The target is a DUF4760 domain-containing protein from Acidobacteriaceae.

Target sequence: MKEVTTLAIQQAELIIRLYELRREPVMRLARTYVGGEFLPGSIDDLLATMGDPVHSAYVLQVFGYWDMVAAMVFQGALEENLVYACCSEMYFQFAKIKPYIAEFRTRNCLPELFANLEQLTEASAPGAARLQQMQNYIQVCQSAARQKKIK

Starting minibinder: GRDFREFRRPFLRFLDNAEAALEALGPGNPGLLRRFRRLRRRLVRLLRRAARDPDTEDDLPWDIADYAMDQLFFFLFSALAQPAKRRRRR

A model of the two together, with the target as the first chain:
């Protein structure tokens, strides 16, 4: 009985620390870049971003952070339901690379890159549904951006 | 200061992309786009003031940045979750 209460407190403390990490100045810059400017429409777009030293650092910070969160879930340190309830941003940001990440891993010989994150976002029916909703939204964003960029 | 302005530029682009996507989705939900535009105006105003106010505490602009990010994600998640959660119970 008391072990369940202790574990719940430890998970709440970890969630709070994870929130504090997202509020660090460099992490805020990375998060807004990935949210606002990073919108790859092809594997070539993703490769180009990852070749740029400034933008690749932002991408790696955001997705490395969420991959670490996912690893903690699979190691038993966090409940998936808590991440699902508190961390909707994870699904939104991952939806931006989901279509390209398998090919990116192959081309760069990085077979485990963001693999925990991908696995977590697909692990439950509610999570997979949320990921699909975000992918649908991202596809609309990509279509709108292509129409503007051509001219 | 300068770092906050470097947050604000991409965030304004995030709002632009969201509005364009909601316009593309919105023939079926014009009220959603109107609510988003109202939210966008509030957030743009808050972020502009936070960027220019010389009396702003060191952390206040970043508290406003966190608020703006949370408001945008809450709006988008609510708007995009409609198929399963709308149940028609009004």
């Amino acid at each position: 009985m008391k072990e369940v209460t202790t574990l719940a407190i430890q998970q709440a403390e970890l969630i709070i620390r994870l929130y504090e990490l997202r509020r660090e100045p460099v992490m805020r810059l990375a998060r807004t870049y990935v949210g606002g400017e990073f919108l790859p429409g092809s594997i070539d777009d993703l490769l180009a971003t990852m070749g740029d030293p400034v933008h690749s650092a932002y991408v790696l910070q955001v997705f490395g952070y969420w991959d670490m969160v996912a690893a903690m879930v699979f190691q038993g340190a966090l409940e998936e339901n808590l991440v699902y309830a508190c961390c909707s941003e994870m699904y939104f940001q991952f939806a931006k690379i989901k279509p390209y990440i398998a090919e990116f891993r192959t081309r760069n010989c990085l077979p485990e890159l963001f693999a925990n994150l991908e696995q977590l976002t697909e692990a439950s029916a509610p999570g997979a549904a949320r990921l699909q909703q975000m992918q649908n939204y991202i596809q609309v964003c990509q279509s709108a951006a292509r129409q503007k960029k051509i001219k | 200061g300068r770092d906050f302005r470097e947050f604000r530029r991409p965030f304004l682009r995030f709002l632009d992309n969201a509005e364009a996507a909601l316009e593309a989705l919105g023939p079926g939900n014009p009220g959603l786009l109107r609510r988003f535009r109202r939210l966008r105006r509030r957030l743009v105003r808050l972020l502009r003031r936070a960027a220019r106010d010389p009396d702003t505490e060191d952390d206040l602009p970043w508290d406003i940045a966190d608020y703006a990010m949370d408001q945008l994600f809450f709006f988008l998640f609510s708007a995009l979750a409609q198929p399963a959660k709308r149940r028609r119970r009004r």

All structures and effects on binding described here come from a model's prediction of the interface, and none is measured.

## Mutant 1: P10G+F73A

P10G+F73A deserves a look because it is predicted to impair binding severely. In the starting binder, Pro10 rests on target Thr32 and Glu37, and Phe73 on target Glu89 and Phe92. The mutant cannot be placed reliably on the target, and neither substitution can be blamed alone.

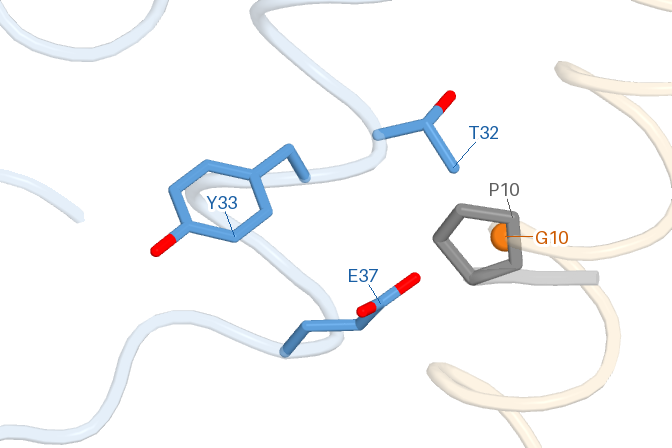
P10G beside target Thr32 and Glu37, with the old side chain gray, the new residue orange and target residues blue. Here and below, any dashes link polar atoms that lie close in one sampled model; the text counts only contacts that most of the models share.

## Mutant 2: W62K+L76G

Relative to the starting design, W62K+L76G greatly weakens the predicted association. Binder Trp62 and Leu76 originally lie against target Arg28 and Tyr137, respectively. Lysine may repel that arginine, and glycine may loosen helix 3, but the mutant's pose is too uncertain to tell.

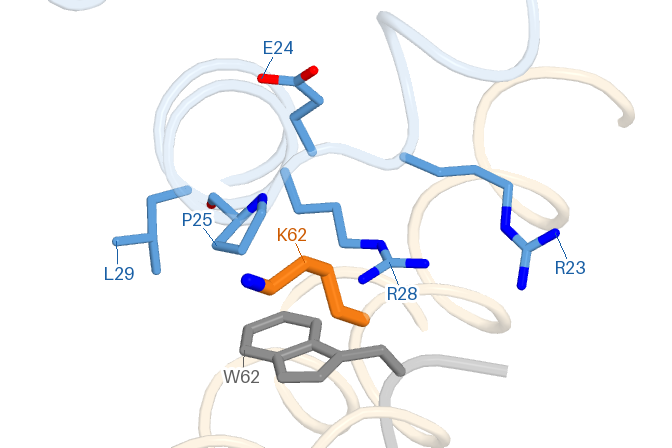
W62K overlaid on the earlier design's pose, near target Arg23, Arg28 and Leu29.

## Mutant 3: F77E+L80H

Once F77E+L80H is in the sequence, expected affinity is far lower. Binder Phe77 originally meets target Met134, and binder Leu80 meets target Tyr137. No dependable pose emerges, perhaps because these more polar replacements suit the hydrophobic patch poorly.

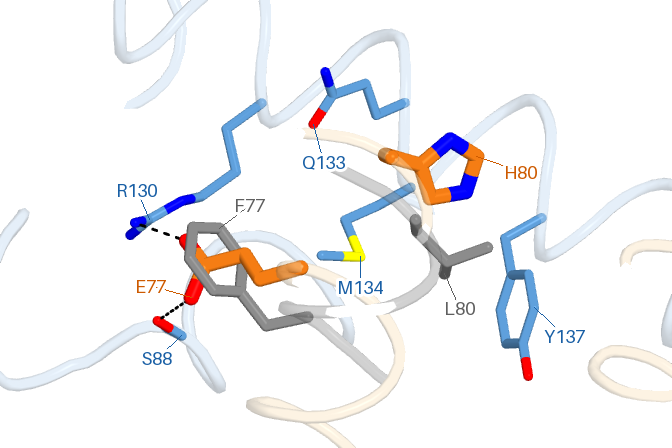
F77E+L80H near target Arg130, Met134 and Tyr137.

## Mutant 4: N17D+P83Q

The model suggests that N17D+P83Q strongly hinders recognition, leaving the binding mode unresolved. Binder Asn17 hydrogen-bonds to the backbone of target Gly36, while binder Pro83, in a loop, has no consistent partner. Aspartate lacks asparagine's hydrogen-bond donor, which may contribute.

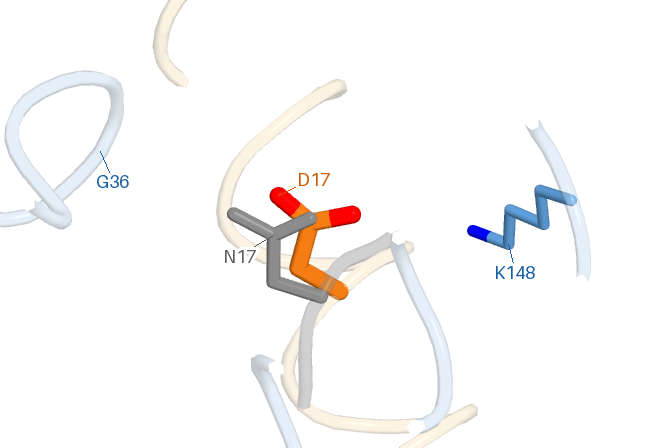
N17D with target Gly36 and Lys148.

## Mutant 5: P10G+A21G

In the prediction, P10G+A21G appears to boost binding, and it becomes the best design so far. Both glycines only graze the former target partners: Thr32 and Glu37 at position 10, and Tyr137, Val140 and Cys141 at position 21. Meanwhile, target Tyr137 gains a hydrogen bond with the backbone of binder Ala18 and packing from binder Leu22 and Leu25. Smaller residues may let helix 1 settle differently. Tolerance of P10G here also casts suspicion on F73A in the first mutant.

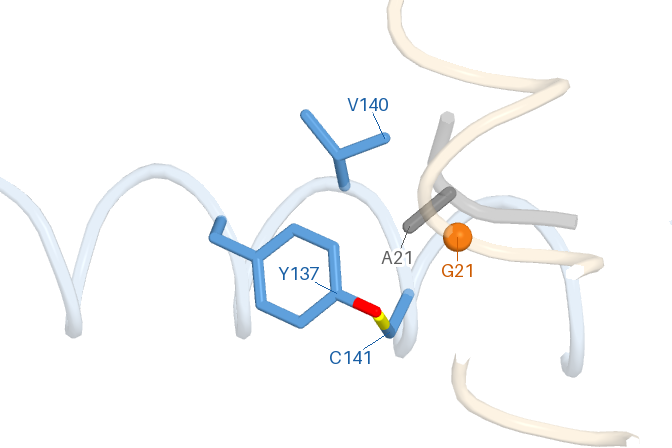
A21G facing target Tyr137, Val140 and Cys141.

## Mutant 6: F7Y+F77W

With F7Y+F77W included, the binder is expected to far outbind the best design so far, and both substitutions are kept. Binder Tyr7 retains phenylalanine's contacts with target Arg28 and Thr32, and Thr32 gains backbone hydrogen bonds with binder Tyr7 and Phe11. Where binder Phe77 touched target Ser88 and Arg130, tryptophan also reaches target Tyr84, Tyr91 and Met134 and makes a backbone hydrogen bond with Arg130. Its larger ring plausibly fills this site better.

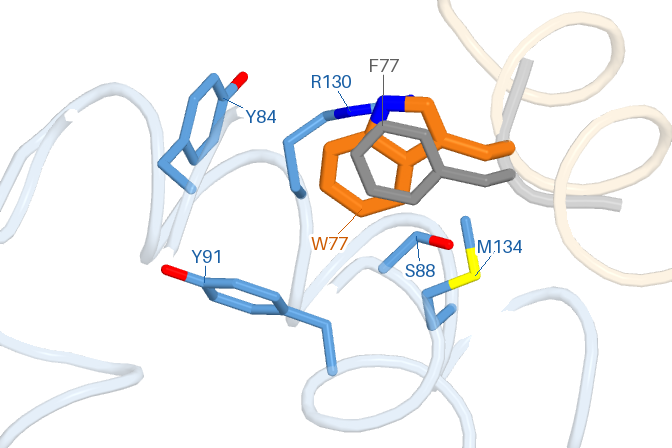
F77W among target Tyr84, Ser88, Tyr91, Arg130 and Met134.

## Mutant 7: L25A+W77D

L25A+W77D merits attention because it sharply impairs modelled binding. Binder Ala25 gives up most of leucine's contact with target Tyr137 and Val140. Binder Asp77 hydrogen-bonds to target Ser88 and forms a salt bridge with target Arg130, but these gains apparently cannot repay the packing lost at both positions.

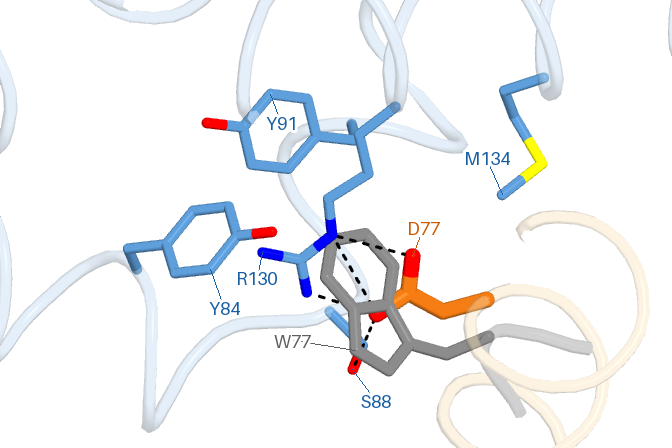
W77D among target Ser88, Tyr91 and Arg130.

## Mutant 8: D66Q

Compared with the best design so far, D66Q weakens the computed association. Binder Asp66, on helix 3, forms salt bridges with target Arg23 and Arg28. Glutamine still touches Arg23 and hydrogen-bonds to target Arg31 but loses both bridges, suggesting that this arginine cluster prefers a negative charge.

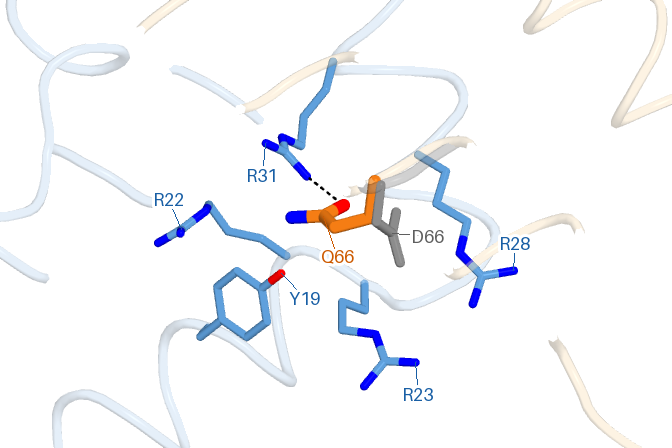
D66Q beside target Arg23, Arg28 and Arg31.

## Mutant 9: L76I

With L76I in place, predicted affinity is essentially unchanged, so the binder keeps Leu76. Isoleucine preserves the contacts with target Phe92 and Tyr137 and adds target Met134. The site seems to accept either hydrophobic shape.

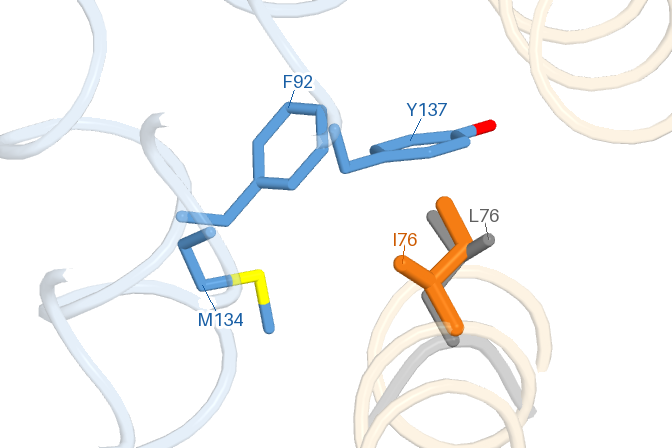
L76I against target Phe92, Met134 and Tyr137.

## Mutant 10: F73M+W77L

The model indicates that F73M+W77L hinders recognition. Binder Met73 holds target Glu89 and Phe92 but loses Gln93. Binder Leu77 touches only target Ser88 and Met134, without tryptophan's hydrogen bond. Hydrophobic character alone seems unable to replace this pair of rings.

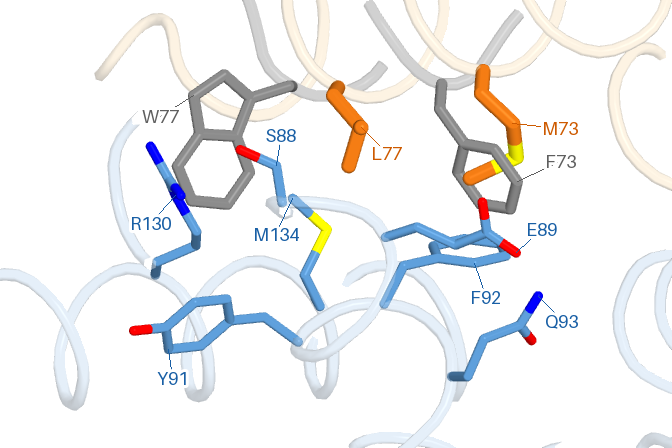
F73M+W77L near target Ser88, Phe92, Gln93 and Met134.

## Mutant 11: A24V

By the calculation, A24V appears to boost binding, and it is carried forward. Binder Ala24, on helix 1, scarcely reaches target Val140, whereas valine sits against it, probably closing a small hydrophobic gap. Binder Asn17 also gains contact with target Leu39.

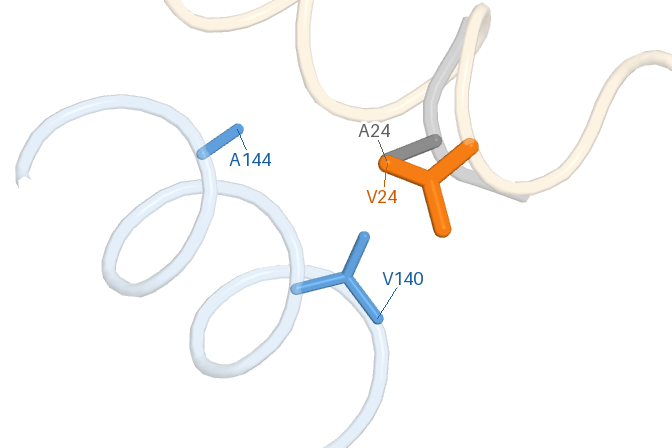
A24V beside target Val140 and Ala144.

## Mutant 12: R5E+D66Q

Carrying R5E+D66Q, the binder is expected to underperform the best design so far. Binder position 5 has no lasting target contact either way. Binder Gln66 again trades the salt bridges for a hydrogen bond to target Arg31, which could account for the decline.

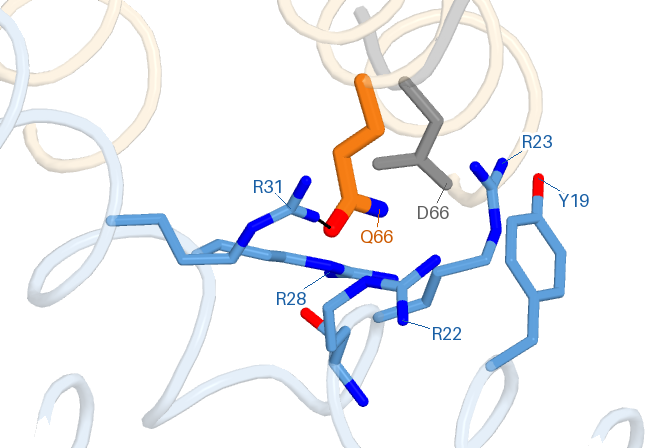
D66Q near target Arg23, Arg28 and Arg31.

## Mutant 13: D59E+Q71V

D59E+Q71V is instructive because it greatly impairs predicted binding, and the model cannot settle on a pose. Neither the binder's loop residue Asp59 nor its helix 3 residue Gln71 steadily touches the target beforehand, so contacts do not explain this result.

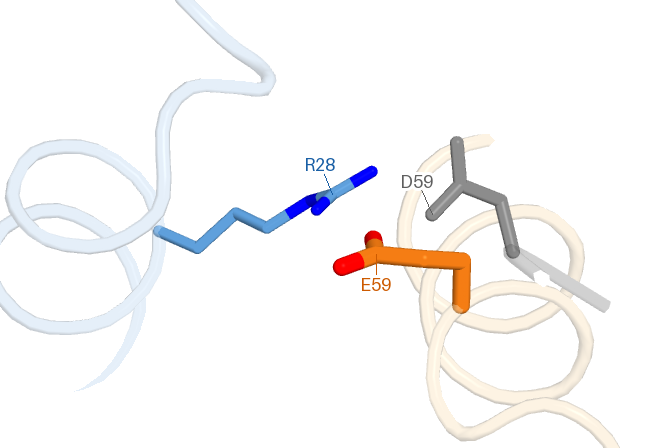
D59E overlaid on the earlier design's pose, with target Arg28.

## Mutant 14: A20R+D66Q

Against the best design so far, A20R+D66Q makes the modelled association much weaker. Binder Ala20 only brushes target Ala144 and Lys148, while arginine presses a positive charge against that lysine. Repulsion may compound the loss of binder Asp66's salt bridges.

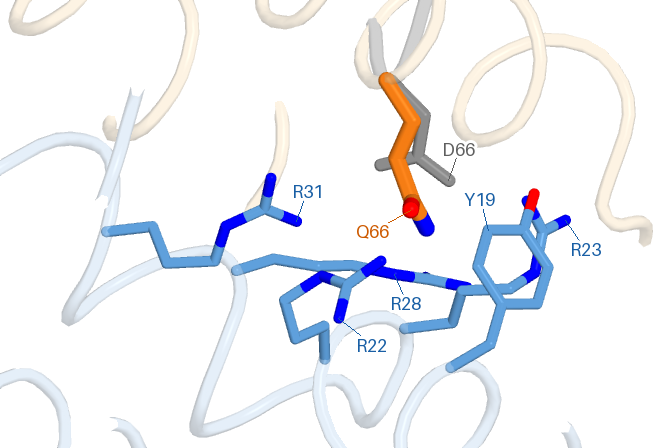
D66Q with target Tyr19, Arg23 and Arg28.

## Mutant 15: A20R

Once A20R is introduced alone, predicted affinity is lower. Binder Arg20 again meets the like charge of target Lys148, and binder Asn17 loses target Leu39. The drop is smaller than with D66Q alongside, consistent with each substitution carrying its own cost.

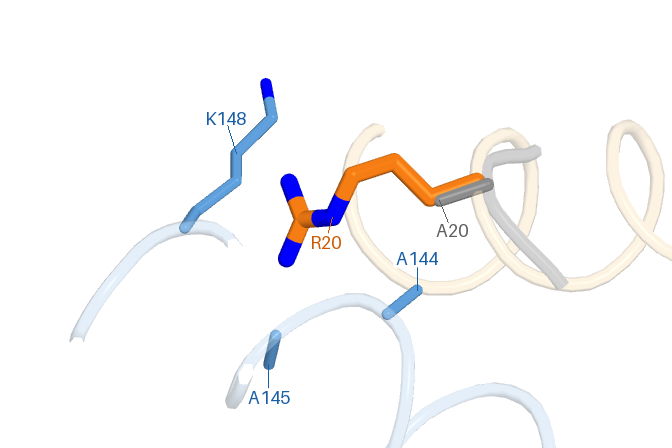
A20R near target Ala144, Ala145 and Lys148.

## Mutant 16: W62Q+L80Q

Modelling suggests that W62Q+L80Q severely hinders recognition. Binder Gln62 still touches target Arg28, though without a ring. Binder Gln80 keeps target Tyr137 but exchanges packing against target Met134 for a hydrogen bond to the backbone of target Gln133. The distant hydrogen bonds to target Thr32 vanish too, hinting at a wider shift.

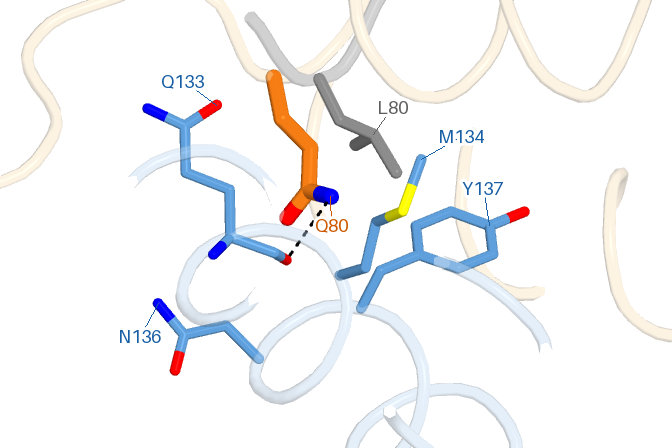
L80Q beside target Gln133, Met134 and Tyr137.

## Mutant 17: A81H

In the model, A81H appears to be neutral, and it is not adopted. The binder's loop residue Ala81 makes a backbone hydrogen bond with target Gln133; histidine instead touches and hydrogen-bonds to target Arg130. The exchange seems roughly even.

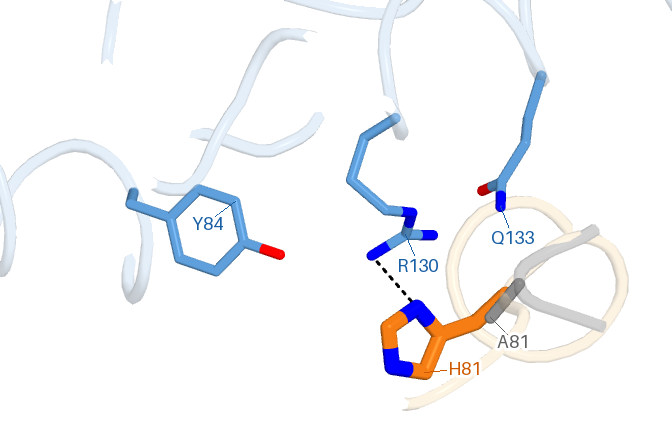
A81H near target Tyr84, Arg130 and Gln133.

## Mutant 18: W77F

As long as W77F is included, the binder is predicted to fall far behind the best design so far. Phenylalanine keeps target Ser88, Tyr91 and Arg130 but loses target Tyr84 and Cys87, along with the backbone hydrogen bond to Arg130. This reversal isolates position 77 and suggests that tryptophan supplies much of the gain from F7Y+F77W.

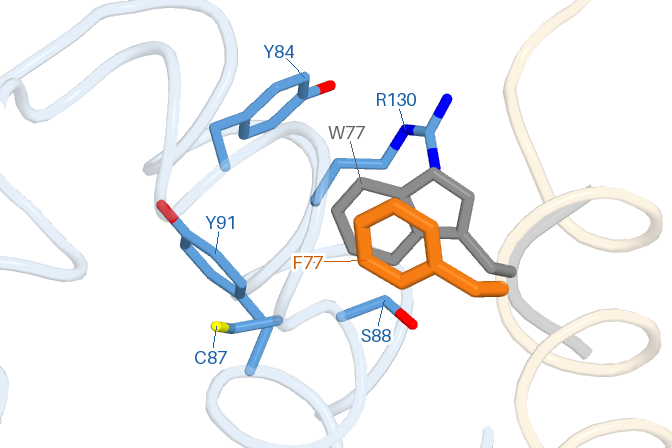
W77F among target Tyr84, Cys87, Ser88, Tyr91 and Arg130.

## What the predictions favor

The best design overall carries F7Y+P10G+A21G+A24V+F77W. It is predicted to bind far better than the start, with a confidently modelled interface.

Final sequence: GRDFREYRRGFLRFLDNAEAGLEVLGPGNPGLLRRFRRLRRRLVRLLRRAARDPDTEDDLPWDIADYAMDQLFFFLWSALAQPAKRRRRR

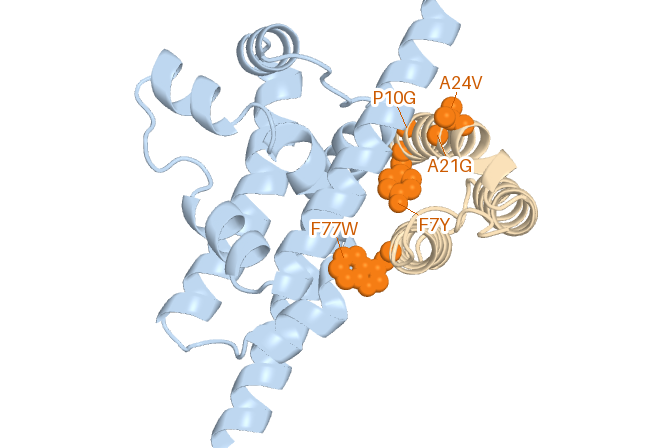
The final complex, with the target pale blue, the binder pale orange and side chains that differ from the start as orange spheres.

On the binder's helix 3, the predictions favor tryptophan at 77, for broad packing and a hydrogen bond, and aspartate at 66, opposite target Arg23 and Arg28. Position 76 accepts leucine or isoleucine. Aromatic rings at 62 and 73 and leucine at 80 also look worth keeping, though that evidence comes only from paired substitutions.

On helix 1, they favor valine at 24 against target Val140, and glycines at 10 and 21, whose benefit is seen only together. Binder Tyr7, Asn17 and Leu25 engage target Thr32, Gly36 and Tyr137, respectively, but none is tested alone.

The changes to avoid are a positive charge beside target Lys148, loss of the negative charge facing the target's arginines, and trading large hydrophobic side chains for smaller or more polar ones, even when a new hydrogen bond or salt bridge forms.